Student: Which surface of the target does the binder cover?

Tutor: The target is ClpS, the ATP-dependent Clp protease adaptor, from Bacteroidota. The binder, a nanobody, covers a polar loop and a neighbouring helical surface that bears aromatic side chains. All structures and outcomes here are computed predictions, not measurements.

Student: Here is the target sequence: MKEKSKVHESIDSGKNKIWSLTLYNDDIHTFDYVIKALIEVCGHDFVQAEQCAFITHYKGRCQVRTGEREDLKPMKERLVVKELKAIIE

And here is the starting nanobody: QVQLQESGGGLVQAGGSLRLSCAASGTIFSLYAFGWYRQAPGKERELVAGISAGSFAAYADSVKSRFTISRDNAKNTVYLQMNSLKPEDTAVYYCAATTKFSGGYEYWGQGTQVTVSS

Here is the predicted structure of the unmutated complex.
Amino acid sequence: MKEKSKVHESIDSGKNKIWSLTLYNDDIHTFDYVIKALIEVCGHDFVQAEQCAFITHYKGRCQVRTGEREDLKPMKERLVVKELKAIIE
Amino acid sequence: QVQLQESGGGLVQAGGSLRLSCAASGTIFSLYAFGWYRQAPGKERELVAGISAGSFAAYADSVKSRFTISRDNAKNTVYLQMNSLKPEDTAVYYCAATTKFSGGYEYWGQGTQVTVSS
């Protein structure tokens, strides 16, 4: 498992973990509000944002980005400022 | 306010097909997401299919591959094509609509009965 080349580095204490930014639905906001927020904060195009917003509505939550925790933290903070429920996990 | 009217329900033998329609009025249809719910006697109402304003569809596992939700913005109508019907699909089917991000729906039709005989 860890024998692969240094190009794809081995697991270390959290640096190689891929984190998820997950959006949760609420009873307050419209689809339009959420779609605009996802485009602005997470860099979605319209189709991606619309699908993610709908999945969140339909299933209660949706992963909207993945990546390093440090890259996701400002996105989470911006979504929280917009009063949206977002968690890094 | 939005008015929703379902039609197309009826009695069908197991393995058969039905197409439900949901006509919407009193609103700008293209702004709404829609869902089809069903409720069997003594059971909770369950969401079986949903469609976004942009026509992205999602399904409950119990109906995936057998049911297809679609919308026709020119006719202000949402459809549920139900194939390979089973007695377990027997229920009152409701159309629902919303512009809200919530897990619920703001507007509901009166329902149409679907009965699948074995």
């Amino acid at each position: 498992m860890k024998e692969k080349s240094k190009v794809h580095e081995s697991i270390d204490s959290g640096k190689n973990k891929i984190w998820s930014l997950t959006l949760y639905n609420d009873d307050i906001h419209t689809f339009d509000y959420v779609i605009k927020a996802l485009i602005e904060v997470c860099g979605h195009d319209f189709v991606q944002a619309e699908q993610c917003a709908f999945i969140t509505h339909y299933k209660g939550r949706c992963q909207v980005r993945t990546g390093e925790r440090e890259d996701l933290k400002p996105m989470k903070e911006r979504l929280v400022v917009k009063e949206l429920k977002a968690i890094i996990e | 306010q939005v008015q929703l009217q379902e039609s197309g329900g009826g009695l069908v033998q197991a393995g058969g097909s039905l197409r439900l329609s949901c006509a919407a009025s009193g609103t700008i249809f293209s702004l709404y997401a829609f869902g089809w719910y069903r409720q069997a006697p003594g059971k909770e109402r369950e969401l079986v299919a949903g469609i976004s304003a942009g026509s992205f569809a999602a399904y409950a596992d119990s109906v995936k591959s057998r049911f297809t939700i679609s919308r026709d913005n020119a006719k202000n109508t949402v459809y549920l094509q139900m194939n390979s019907l089973k007695p377990e699909d027997t229920a009152v089917y409701y159309c629902a609509a919303t512009t809200k991000f919530s897990g619920g729906y703001e507007y509901w039709g009166q329902g149409t009965q679907v009965t699948v005989s074995s």

I number each chain sequentially, without an antibody scheme, and compare each step with the incumbent, the best design so far. Does the Y105L variant gain or lose affinity?

Tutor: It is predicted to lose a great deal. The binder's Tyr105, in CDR3, rests against target His57 and hydrogen-bonds to it. With leucine, the nanobody cannot be placed reliably. Leucine has neither ring nor hydroxyl, and either loss could matter. Tyrosine stays.

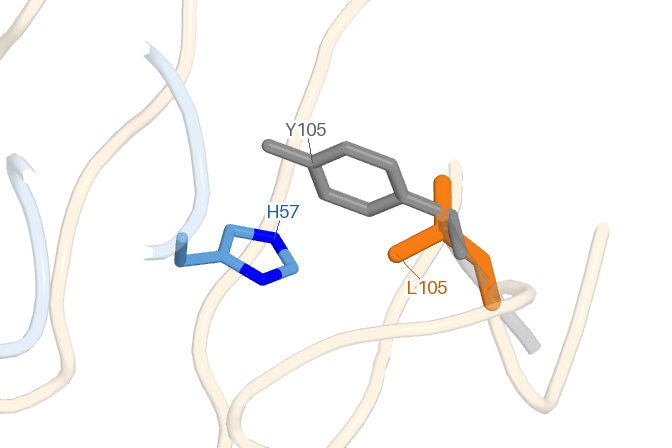
Y105L beside target His57, with the old side chain gray, the new one orange and target residues blue. In every panel, a dashed line is a polar contact in that particular model; the discussion ignores those that don't recur across predictions.

Student: Would you expect G54I to destabilise the complex?

Tutor: No, stability likely stays about the same. The backbone of the binder's Gly54, in CDR2, hydrogen-bonds to target Glu50. Isoleucine keeps that bond and also leans on the target's Phe46, Val47 and Glu50. The extra contact brings no clear benefit, so glycine remains.

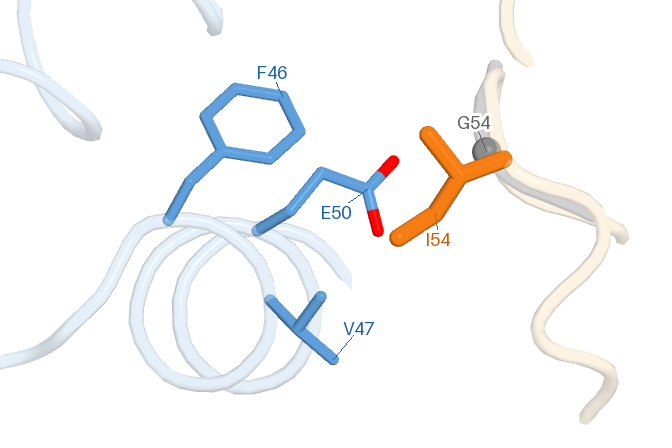
G54I with target Phe46, Val47 and Glu50.

Student: What does K100R do to the strength of the complex?

Tutor: It strengthens it in the prediction, and this variant becomes the incumbent. The binder's Lys100, in CDR3, only grazes the target's Asp27, His29, Thr30, Phe31 and His57. Arginine is just as loosely engaged, brushing Ile28 instead of Asp27. Both are positively charged, and these faint contacts don't explain the gain.

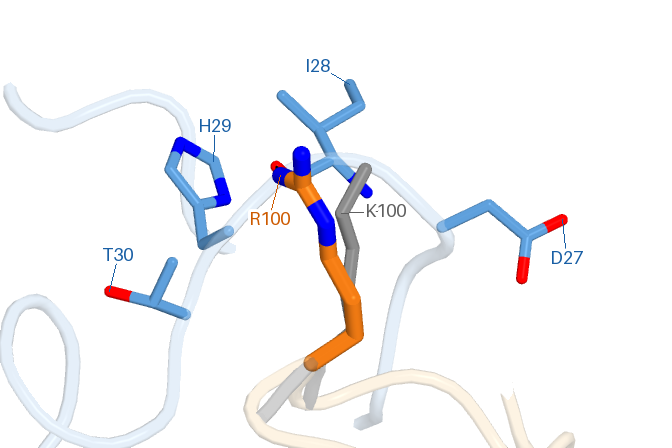
K100R with target Asp27, Ile28, His29 and Thr30.

Student: How does G54P affect complex formation?

Tutor: Complex formation is predicted to be strongly disfavoured. Proline touches target Glu50, but the backbone hydrogen bonds to that glutamate from binder position 54 and neighbouring Ala53 both disappear. Proline has no amide hydrogen to donate, and it constrains the loop. Since isoleucine is tolerated, I infer that the backbone matters here more than size. Glycine stays.

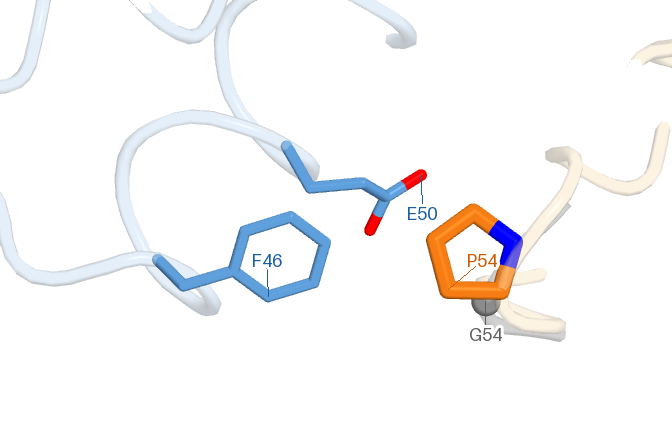
G54P with target Phe46 and Glu50.

Student: If we introduce Y59F, what happens to binding?

Tutor: Predicted binding stays put. The binder's Tyr59, in CDR2, makes only glancing contact with target Tyr58, and so does phenylalanine. The hydroxyl appears to contribute little, and the incumbent is unchanged.

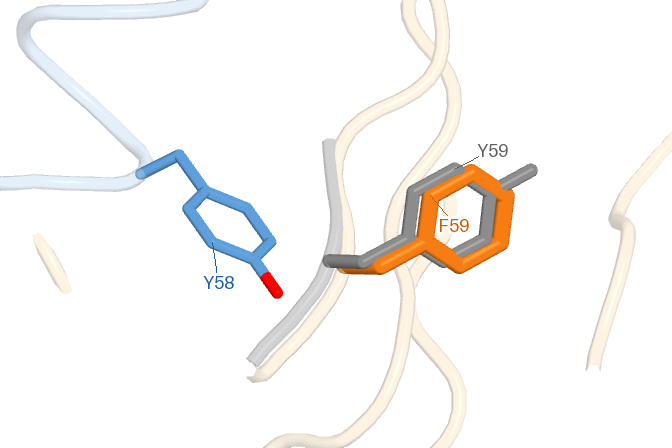
Y59F beside target Tyr58.

Student: Does A33I enhance binding?

Tutor: No, it reduces predicted binding. The binder's Ala33, in CDR1, sits against target Phe31 and Phe54. Isoleucine keeps those contacts and reaches target His57 too. Its branched bulk may crowd a spot that a methyl group already fills, so alanine is retained.

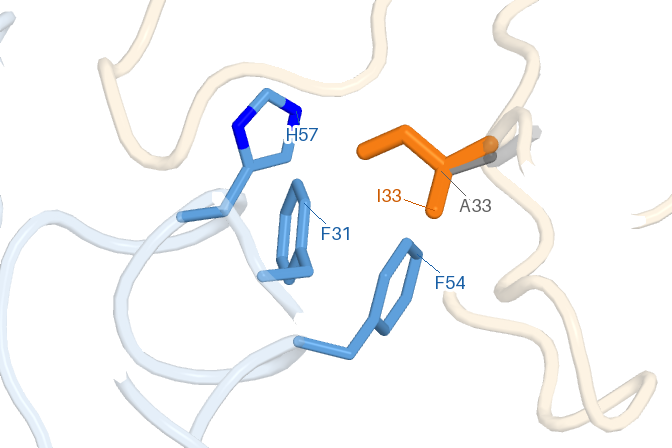
A33I with target Phe31, Phe54 and His57.

Student: Does F101P gain or lose affinity relative to the incumbent?

Tutor: It loses predicted affinity. The binder's Phe101, in CDR3, nestles among the target's Leu23, Tyr24, Asn25, Phe31, Val34, Ala53 and Thr56, and shares a backbone hydrogen bond with target His29. Proline touches the target's Thr30, Phe31 and His57 instead, and its backbone pairs with Asp26.

New backbone bonds run from binder Arg100 and Gly103 to target His57, and from binder Ser102 to target Asn25. They apparently cannot make up for the lost hydrophobic reach and the His29 bond. The mutation is dropped.

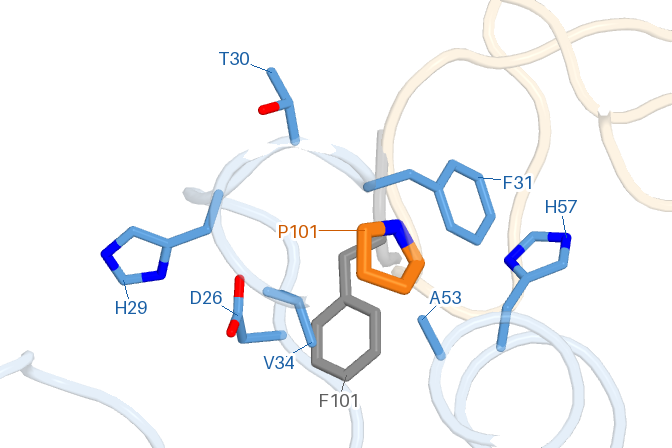
F101P with target Asp26, His29, Thr30, Phe31, Val34, Ala53 and His57.

Student: Would G103R destabilise the complex?

Tutor: Yes, the complex is likely destabilised, and severely. The binder's Gly103, in CDR3, lies just within reach of target Asn25 and His57. The arginine variant has no dependable binding arrangement, so its contacts are unknown. The loop may need glycine's flexibility or lack room for a long side chain. We keep glycine.

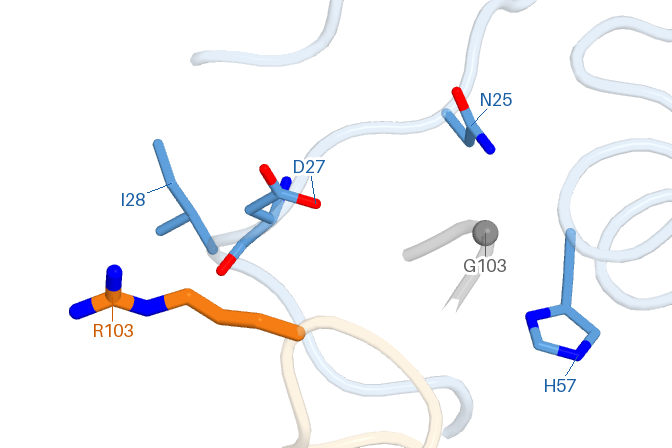
G103R laid onto the earlier design's pose, with target Asn25, Asp27, Ile28 and His57.

Student: What does G50Y do to the strength of the complex?

Tutor: It is predicted to weaken it greatly. The binder's Gly50, in CDR2, only skims target Phe54 and Tyr58. With tyrosine, no trustworthy placement emerges. Perhaps glycine leaves space for those target rings, and another ring gets in their way. The incumbent stands.

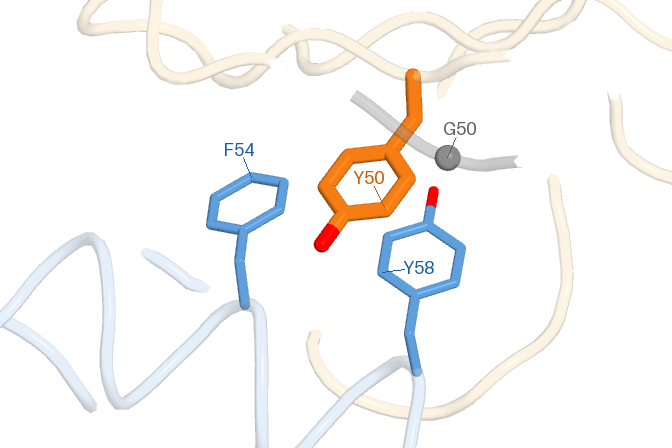
G50Y with target Phe54 and Tyr58.

Student: What is the outlook for complex formation with S102D?

Tutor: Formation is predicted to be disfavoured. The binder's Ser102, in CDR3, lies against target Asp27, while its backbone hydrogen-bonds to target His57 and the backbone of Asp26. Aspartate keeps the Asp26 and Asp27 contacts but trades His57 for target Asn25. Binder Arg100 picks up a backbone bond to His57, and binder Phe101 now touches target Asp26 and Thr30. Even so, a negative charge beside the target's aspartates is probably unwelcome. Serine stays.

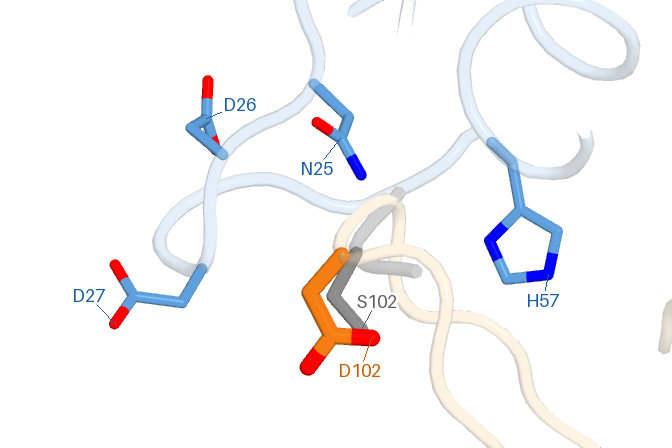
S102D with target Asn25, Asp26, Asp27 and His57.

Student: Suppose we introduce F101I. What happens to binding?

Tutor: Predicted binding increases greatly, making this the incumbent. Like phenylalanine, isoleucine contacts the target's Asn25, Phe31 and Val34 and keeps the backbone bond with His29. It gives up target Leu23, Tyr24, Ala53 and Thr56 but adds Asp26, while binder Arg100 settles against target His29. A compact hydrophobic side chain may let the loop seat better. Unlike proline, it shrinks the residue while preserving the Val34 contact and the backbone pairing with His29.

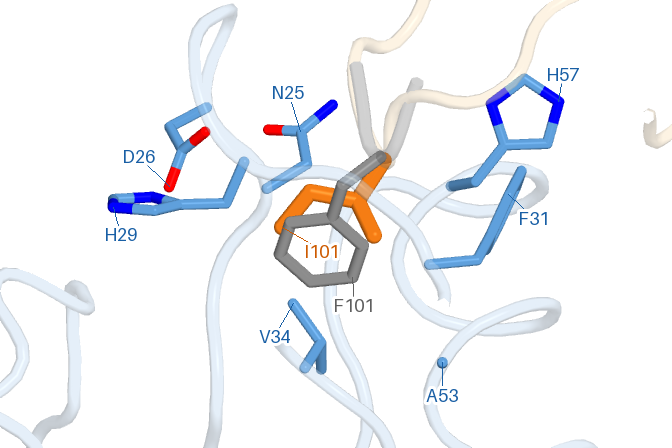
F101I with target Asn25, Asp26, His29, Phe31, Val34, Ala53 and His57.

Student: Does S102Q enhance binding?

Tutor: No, it sharply reduces predicted binding. In this incumbent, the binder's Ser102 also hydrogen-bonds to target Asp27 through its side chain. Glutamine loses that bond, though it still touches Asp27 and keeps the backbone bonds to target Asp26 and His57. Glutamine is neutral, so charge cannot explain both losses at this position. A small hydroxyl side chain seems to fit best, and serine remains.

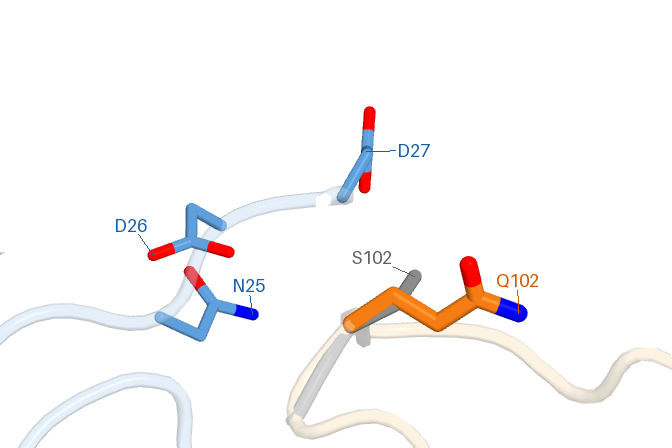
S102Q with target Asn25, Asp26 and Asp27.

Student: Does the A58L variant gain or lose affinity?

Tutor: It gains predicted affinity and takes over as the incumbent. The binder's Ala58, in CDR2, rests only on target Tyr58. Leucine holds that contact and extends to target Phe54 and Ile55, plausibly burying more of this hydrophobic helical face.

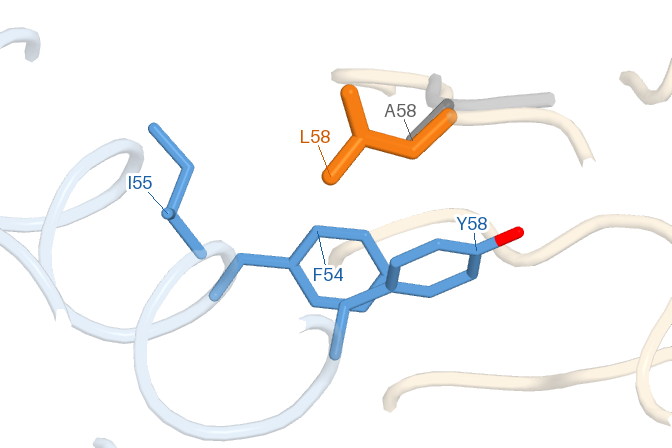
A58L with target Phe54, Ile55 and Tyr58.

Student: Would you expect I51G to destabilise the complex?

Tutor: Yes, it is likely much less stable. Binder position 51, in CDR2, hardly meets target Phe54 as either isoleucine or glycine. The losses lie elsewhere: binder Leu58 leaves target Ile55, and the backbone bonds from binder Ala53 to target Glu50 and from binder Ala60 to target Tyr58 vanish. Isoleucine probably braces CDR2 from within, and it is kept.

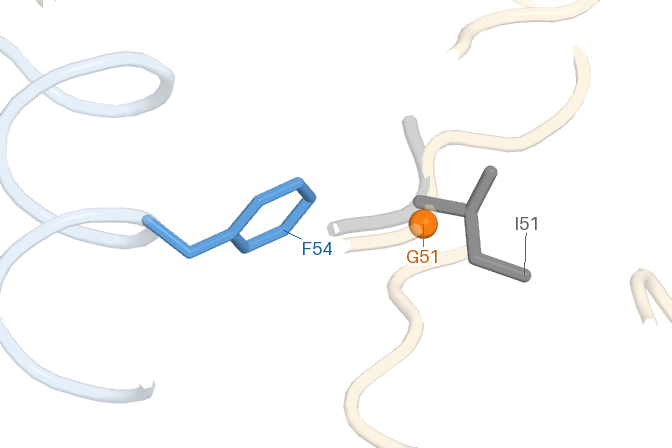
I51G near target Phe54.

Student: What does R100K do to the strength of the complex?

Tutor: Nothing notable is predicted. The binder's Arg100 now rests on target His29 and hydrogen-bonds to the backbone of target Ile28. Lysine keeps the His29 contact and loses the bond. Arginine stays, but its earlier advantage is not evident in this background.

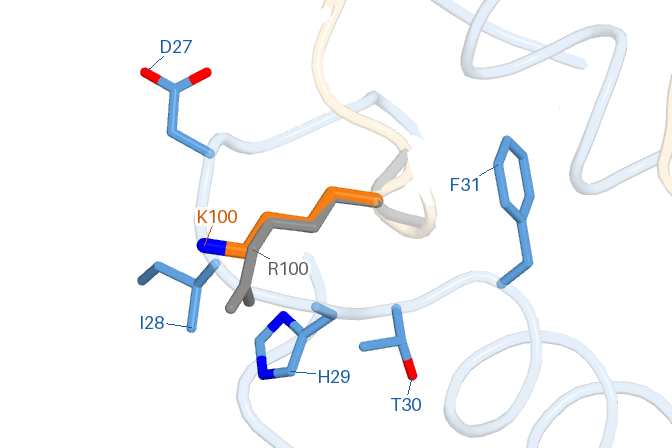
R100K with target Asp27, Ile28, His29, Thr30 and Phe31.

Student: How does L58G affect complex formation?

Tutor: It is predicted to be heavily disfavoured. Glycine gives up the binder leucine's packing against target Phe54, Ile55 and Tyr58. Its backbone and that of binder Tyr59 form hydrogen bonds to target Tyr58, apparently a poor exchange. Together with the alanine result, this suggests that hydrophobic coverage counts here. Leucine stays.

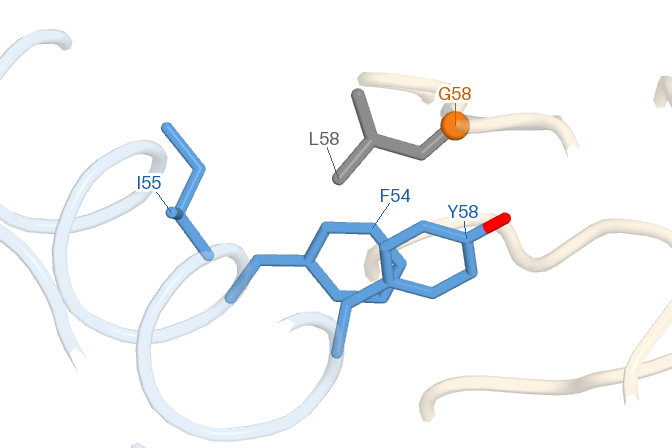
L58G with target Phe54, Ile55 and Tyr58.

Student: Which design comes out best overall?

Tutor: The one carrying K100R, F101I and A58L. It is predicted to bind far better than the starting nanobody, with a confidently modelled interface.

Its sequence is: QVQLQESGGGLVQAGGSLRLSCAASGTIFSLYAFGWYRQAPGKERELVAGISAGSFALYADSVKSRFTISRDNAKNTVYLQMNSLKPEDTAVYYCAATTRISGGYEYWGQGTQVTVSS

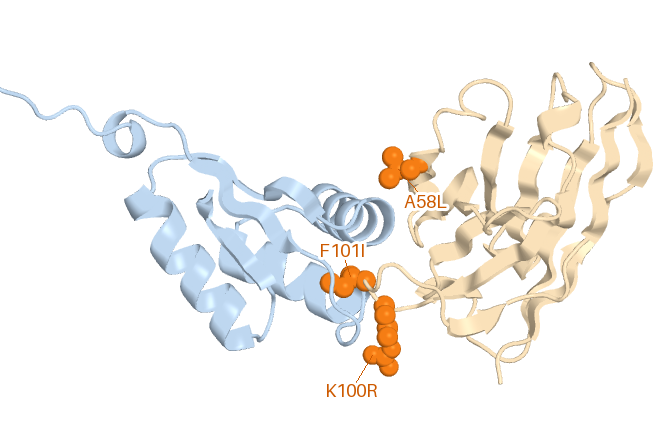
The whole final complex, with the target pale blue, the binder pale orange and side chains that differ from the start as orange spheres.

Student: So what does this target want from a binder?

Tutor: Along the target's polar loop and nearby helices, the predictions favour a CDR3 that pairs its backbone with Asp26, His29 and Phe31. On the binder, that goes with a compact hydrophobic Ile101 against target Phe31 and Val34, a small Ser102 bonding to target Asp27, and Tyr105 against target His57. Either arginine or lysine serves at binder position 100 in the final design.

On the target's Phe54, Ile55 and Tyr58, they favour hydrophobic cover from binder Leu58, with Ile51 as likely internal support. Binder Phe56 and framework Leu47 also pack on this face, though neither is varied here. Target Glu50 takes hydrogen bonds from binder Ser52 and the backbone at positions 53 and 54.

In the binder, the predictions argue against proline at 54 or 101, glycine at 51 or 58, leucine at 105, aspartate or glutamine at 102, and bulky replacements for Ala33, Gly50 or Gly103. They reward a close fit and preserved backbone bonds more consistently than added contact.